Side-chain replacements in a minibinder against CheW

The target was the chemotaxis protein CheW from Planctomycetaceae.

Target sequence: MDDPQSTHQNKNATGDPLPVRQYVSFRVAGQLFGIPVESVQEVLNPQQISRTPKSRSEISGLLNLRGQIVTAVDLRRRLGLAADPAVSPMNVVCRFDEESFSFLVDEVGDVIDLPASSLEPVPGTVDTLWKSLSRGIYQLDHELFLVLDLDAVMSFENEYRKSA

Starting binder sequence: MSEIERKIRRLRELEREMARLDEVEDNDALERVIDEYFRVYDELKALLRAQGVSDEEIRRRGGVGRVQAKIYLQEARERRARQ

All structures and outcomes here were predicted by a model, and none was checked in the laboratory.

Round 1. R9A, Q74H and E75D gave a far better predicted binder than the start, and it became the working design. Gln74 had rested against the target's Val37; His74 kept that contact, reached Glu38 and hydrogen-bonded to Gln22. Asp75, though shorter than glutamate, preserved the salt bridge to target Arg95, and position 9 had no lasting target contact either way. The histidine ring's extra contacts may explain the gain, but no replacement was tested alone.

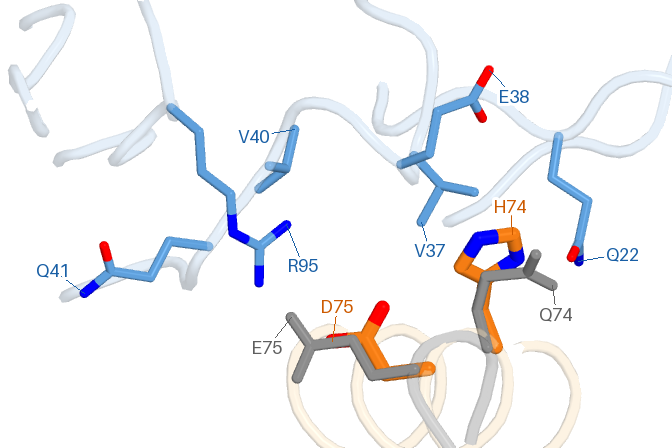
Q74H and E75D, with old side chains in gray, new ones in orange, and target residues including Gln22, Val37, Glu38 and Arg95 in blue. Here and below, any dashes link polar atoms that lie close in one sampled model; only those that persist from model to model count as bonds in the text.

Round 2. The calculation favored A19Q, D35F and V67T, and all three joined the working design. Like valine, Thr67 lay against target Val43 and Val108, but it traded contact with Asp110 for a hydrogen bond to the Gly109 backbone. A valine-like shape carrying a hydroxyl plausibly suited this partly polar patch. Elsewhere, Gln19 only grazed the target's Arg66, and position 35 stayed out of the interface.

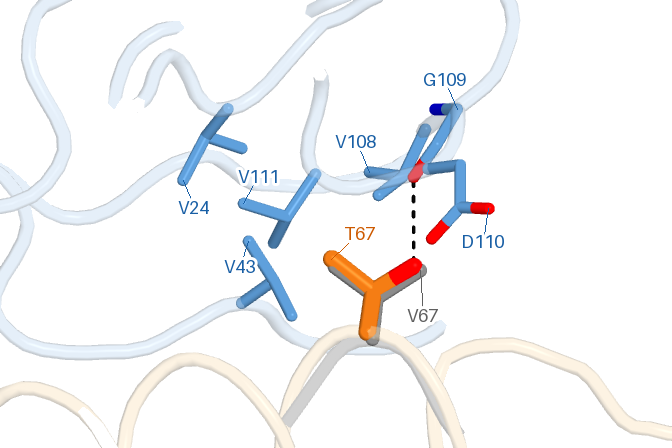
V67T beside target Val43, Val108, Gly109 and Asp110.

Round 3. Q19F, R66N and I71A were computed to be strongly unfavorable and were dropped. The model could not place this variant reliably, so only the old contacts offered clues. The binder's Arg66 had paired with target Asp110, while Ile71 had covered target Val24, Glu42 and Val43. Removing a charge and most of a hydrophobic side chain probably undermined both sites.

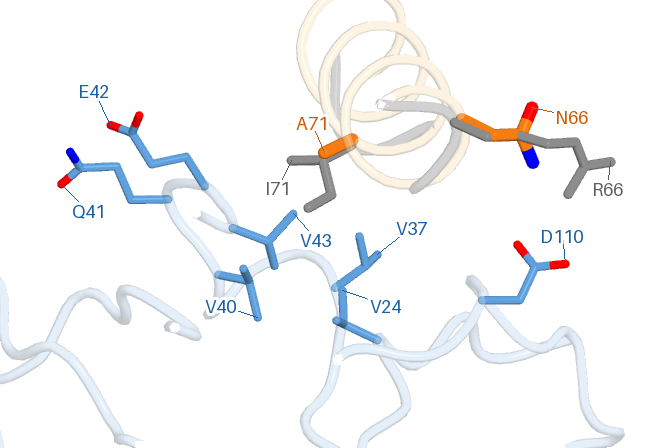
I71A and R66N laid onto the earlier pose, near target Val24, Val43 and Asp110.

Round 4. With V64L, R66H and Q68V, the design was far less likely to bind, by the model, and was set aside. Leu64 reached target Met90, but Val68 hardly met Val43, whose backbone Gln68 had hydrogen-bonded. His66 held target Asp110 by a hydrogen bond in place of a salt bridge, and the binder's Arg59 and Lys70 lost their salt bridges too. These polar losses likely outweighed the added contacts.

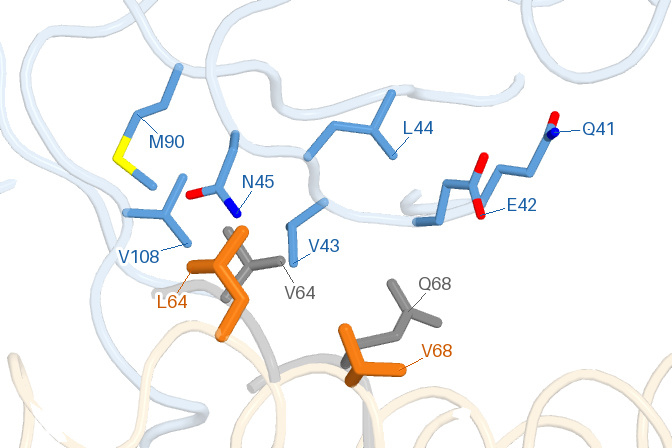
V64L and Q68V with target Glu42, Val43, Asn45 and Met90.

Round 5. R59L, G63L and H74R made a poorer predicted binder and were not kept. Uncharged Leu59 gave up the salt bridge to target Glu107, and binder Ile71 lost touch with target Glu42. Leu63 settled against target Gly109, apparently too little to compensate, while Arg74 met the same target residues as histidine, Val37 and Glu38.

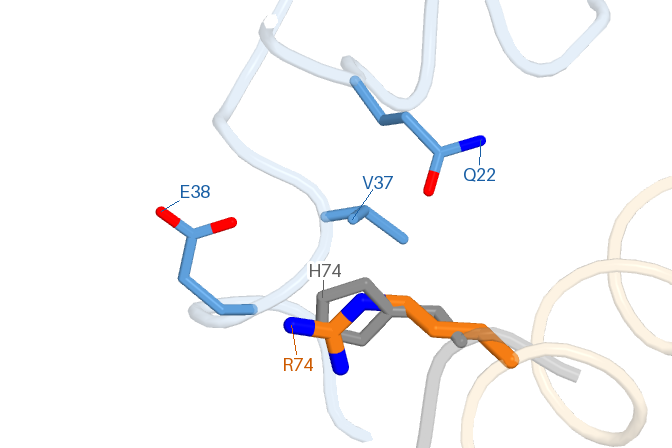
H74R near target Gln22, Val37 and Glu38.

Round 6. R59D, Q68R and I71Y were heavily disfavored by the calculation, so the working design stood. No trustworthy binding arrangement emerged. Asp59 reversed the charge that had faced target Glu107, and the bulkier Arg68 and Tyr71 may not have fitted where their predecessors lay along target Glu42 and Val43.

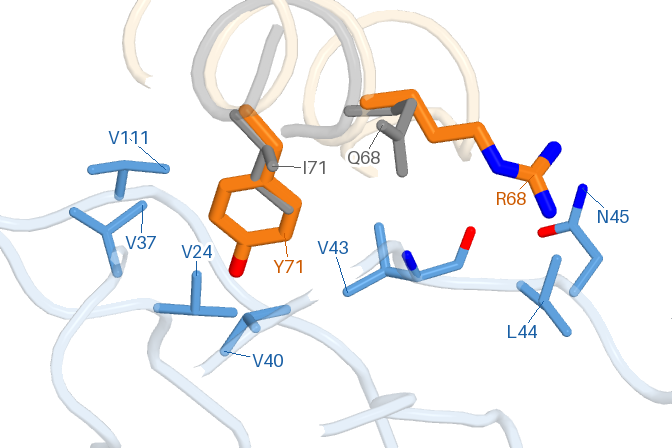
I71Y and Q68R overlaid on the earlier pose, with target Val24, Val40 and Val43.

Round 7. V64W, T67I and H74N produced a much poorer predicted binder, which was discarded. Trp64 reached target Met90, but Ile67, lacking a hydroxyl, lost the hydrogen bond to target Gly109, and Asn74 no longer met Glu38. Binder Ile71 shifted from target Glu42 and Val43 toward Val40, suggesting that the larger side chains had changed how the fourth helix sat.

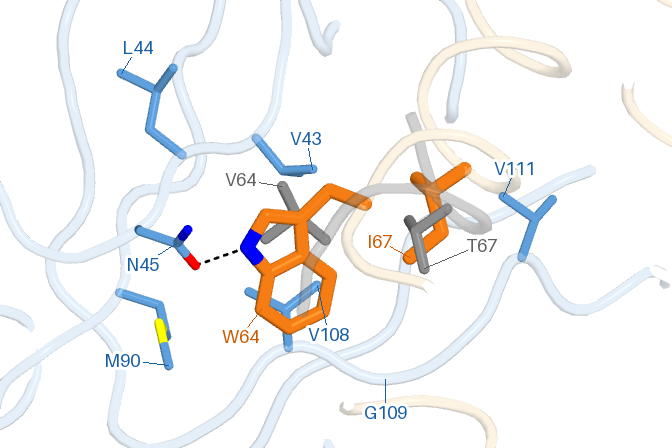
V64W and T67I among target Val43, Asn45, Met90 and Gly109.

Round 8. The combination of Q68M, K70Y and I71T was computed to be very unfavorable and went no further. Its position on the target was uncertain. Methionine could not supply glutamine's side-chain hydrogen bond to target Val43, tyrosine lacked the charge that had paired with Asp110, and threonine offered less hydrophobic surface than isoleucine. Any of these could have contributed.

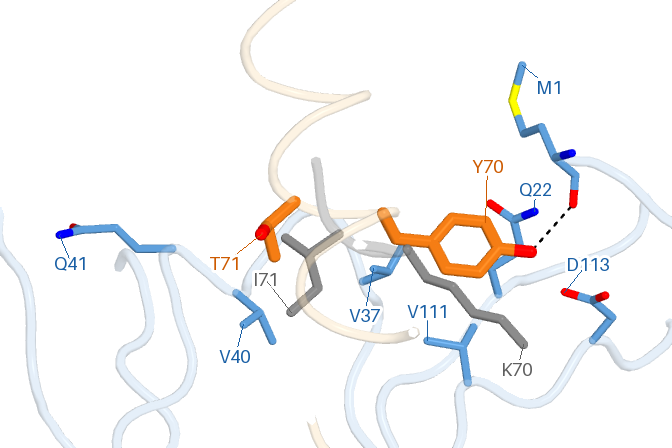
K70Y and I71T with target Val37, Val40, Gln41 and Val111.

Round 9. F38M, R60K and V64P left the design less likely to bind, by the model, and were not retained. Binder positions 38 and 60 made no consistent target contact before or after. Pro64 exchanged target Val108 for Met90 and lost the backbone hydrogen bond to Asn45. Proline, with its rigid ring and missing amide hydrogen, was the likeliest cause, though it was not isolated.

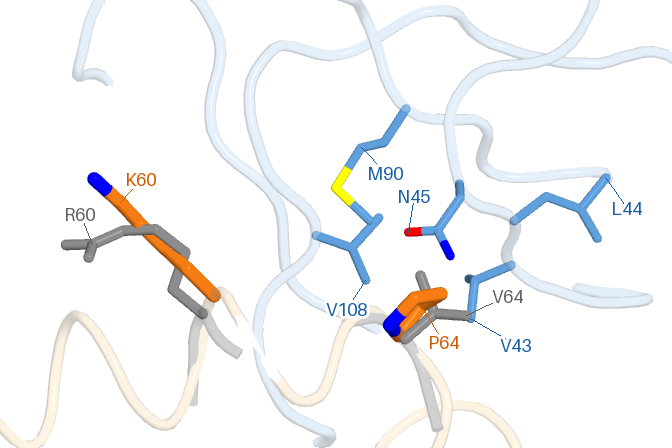
V64P and R60K, with target Val43, Leu44, Asn45 and Met90.

Round 10. The calculation strongly disfavored V64W, R66N and Q68S, and none was adopted. Trp64 touched only target Asn45 and Met90, leaving the hydrophobic Val43, Leu44 and Val108, while neutral Asn66 merely brushed Asp110. Ser68 still hydrogen-bonded to the target's Val43 backbone but lacked glutamine's packing, so that bond alone was evidently not enough.

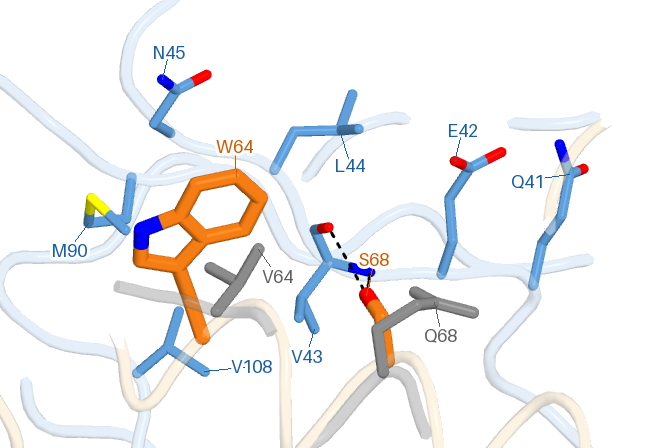
V64W and Q68S beside target Glu42, Val43, Asn45 and Met90.

Round 11. G63Q, V64I and K70W were computed to be roughly neutral, leaving the working design unchanged. Gln63 added hydrogen bonds to target Asp110 and the Gly109 backbone. Ile64 kept valine's packing partners and gained target Met90, but lost the backbone bond to Asn45. Trp70 stayed against target Val111, while the salt bridges from binder positions 59 and 70 disappeared. Gains and losses may have cancelled.

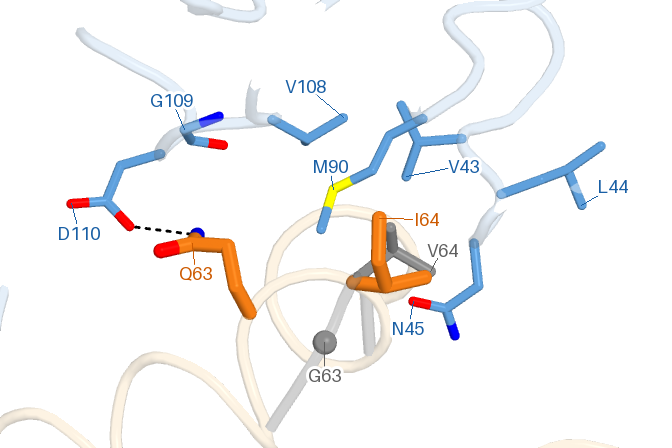
V64I and G63Q near target Val43, Met90, Gly109 and Asp110.

Round 12. E23N, Q68I and H74S yielded a far poorer predicted binder and were rejected. With no dependable complex to inspect, the cause remained open. The replacements removed the charge that had paired with the target's Arg66, the amide bonded to its Val43 backbone, and the ring lying against its Val37 and Glu38.

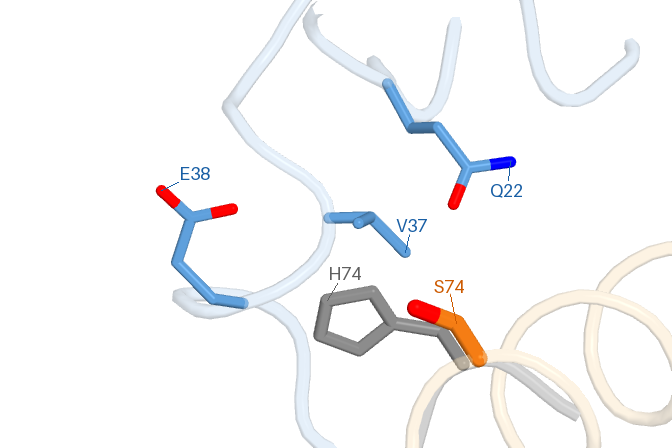
H74S superimposed on the earlier pose, by target Gln22, Val37 and Glu38.

Round 13. By the model, Q19P, E23V and V64A made binding much less likely, and they were left behind. Val23 lost the salt bridge to the target's Arg66. Ala64 retained the backbone bond to target Asn45 but packed against only Val43 and Leu44, consistent with its small size. Pro19 might also have strained the binder's first helix.

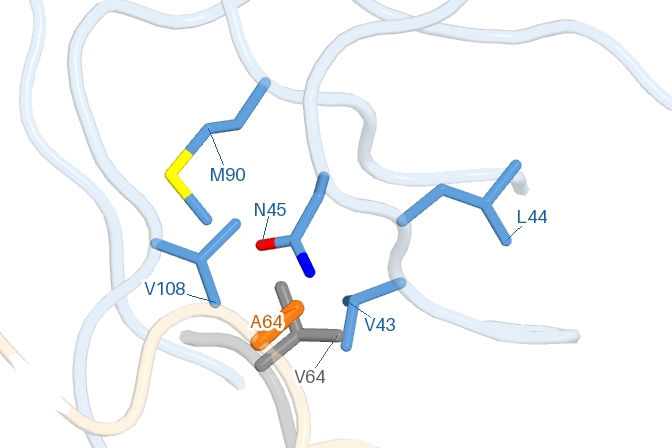
V64A with target Val43, Leu44, Asn45 and Val108.

Round 14. K70W, I71Q and D75Y were sharply disfavored by the calculation and were not carried forward. The variant found no convincing place on the target. It lacked the charged partners that positions 70 and 75 had given target Asp110 and Arg95, and put a polar amide at hydrophobic position 71. Since K70W had been tolerated in round 11, albeit in different company, the other two were stronger suspects.

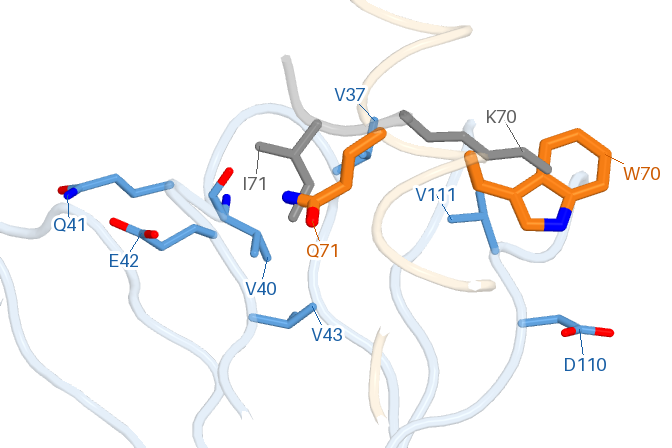
I71Q and K70W laid onto the earlier pose, near target Val43, Asp110 and Val111.

Round 15. D55E, V64P and L73E were computed to be highly unfavorable and were dropped. The binder docked differently: Pro64 left valine's site and only skimmed the target's Gln68, Ile69 and Glu99. Binder Glu55 came near the like-charged target Glu98, and position 73 remained without a stable partner. These contacts did not reveal what drove the move.

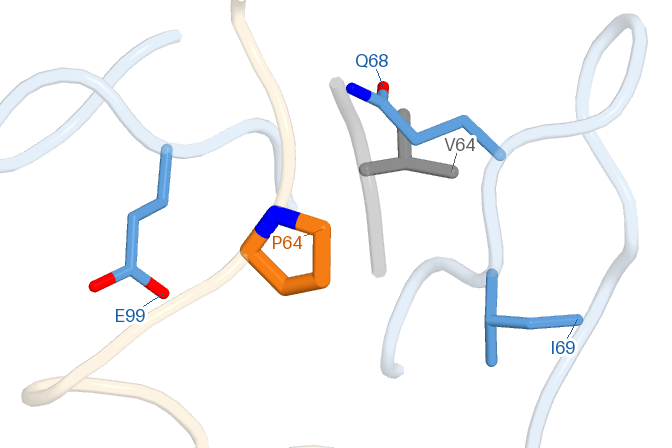
V64P with the old binder laid onto the new pose, beside target Gln68, Ile69 and Glu99.

Round 16. R59H, T67R and I71A resulted in a much poorer predicted binder, so the working design stayed. The model gave no reliable placement. Arginine was perhaps too large for threonine's site by target Val43 and Val108, alanine again stripped hydrophobic bulk from position 71, and mostly neutral histidine was an unlikely partner for target Glu107.

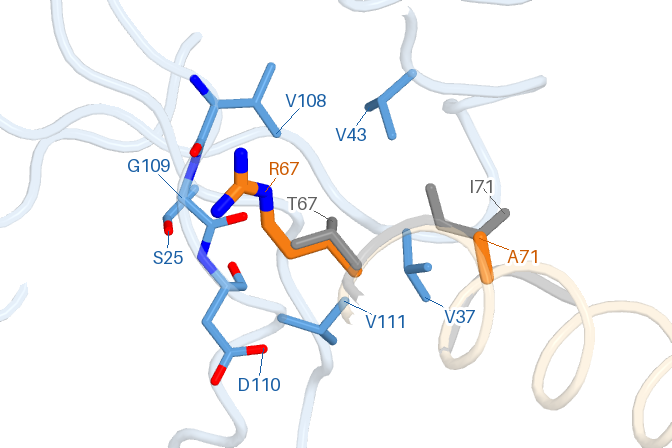
T67R and I71A overlaid on the earlier pose, with target Val43, Val108 and Gly109.

Round 17. E23W, G63N and Q68E were strongly disfavored by the calculation and were not kept. Here too the bound arrangement was unresolved. Trp23 removed the acid facing the target's Arg66, and Glu68 may have been repelled by target Glu42, which neutral glutamine had lain against.

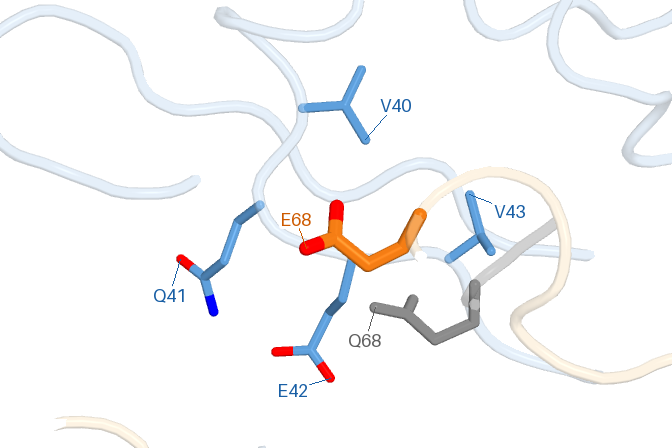
Q68E superimposed on the earlier pose, near target Glu42 and Val43.

The best design overall came from round 2 and carried R9A, A19Q, D35F, V67T, Q74H and E75D. It was a far better predicted binder than the start, with a confidently modelled interface.

Final sequence: MSEIERKIARLRELEREMQRLDEVEDNDALERVIFEYFRVYDELKALLRAQGVSDEEIRRRGGVGRTQAKIYLHDARERRARQ

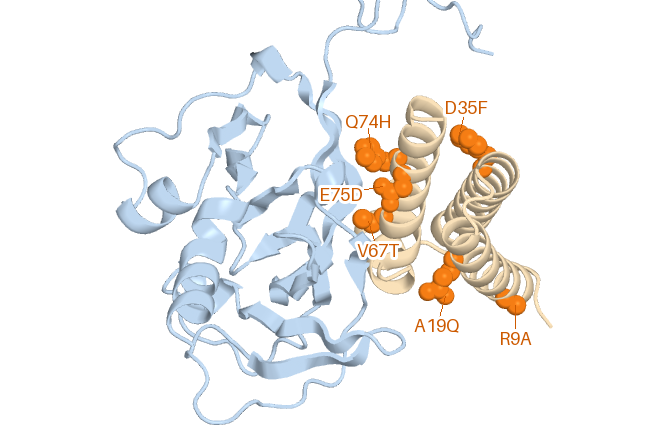
The final complex, with the target in pale blue, the binder in pale orange and side chains that differ from the start as orange spheres.

The predictions favored a binder whose fourth helix laid medium-sized hydrophobic side chains around target Val43: valine, or possibly isoleucine, at 64 and isoleucine at 71. Between them, Thr67 and Gln68 combined packing with hydrogen bonds to the target backbone at Gly109 and Val43, and further along His74 covered target Val37 and Glu38. Complementary charges surrounded this core, with binder Arg59 facing target Glu107, binder Arg66 and Lys70 facing target Asp110, binder Asp75 facing target Arg95, and binder Glu23 facing target Arg66.

Because replacements always came in groups, the case for any single position remained an inference. Still, every variant that replaced binder Gln68 or Ile71 was strongly disfavored, which made these the first residues to preserve. The predictions also argued against proline, alanine or tryptophan at 64, larger side chains at 67, and giving up salt bridges without gaining enough in return.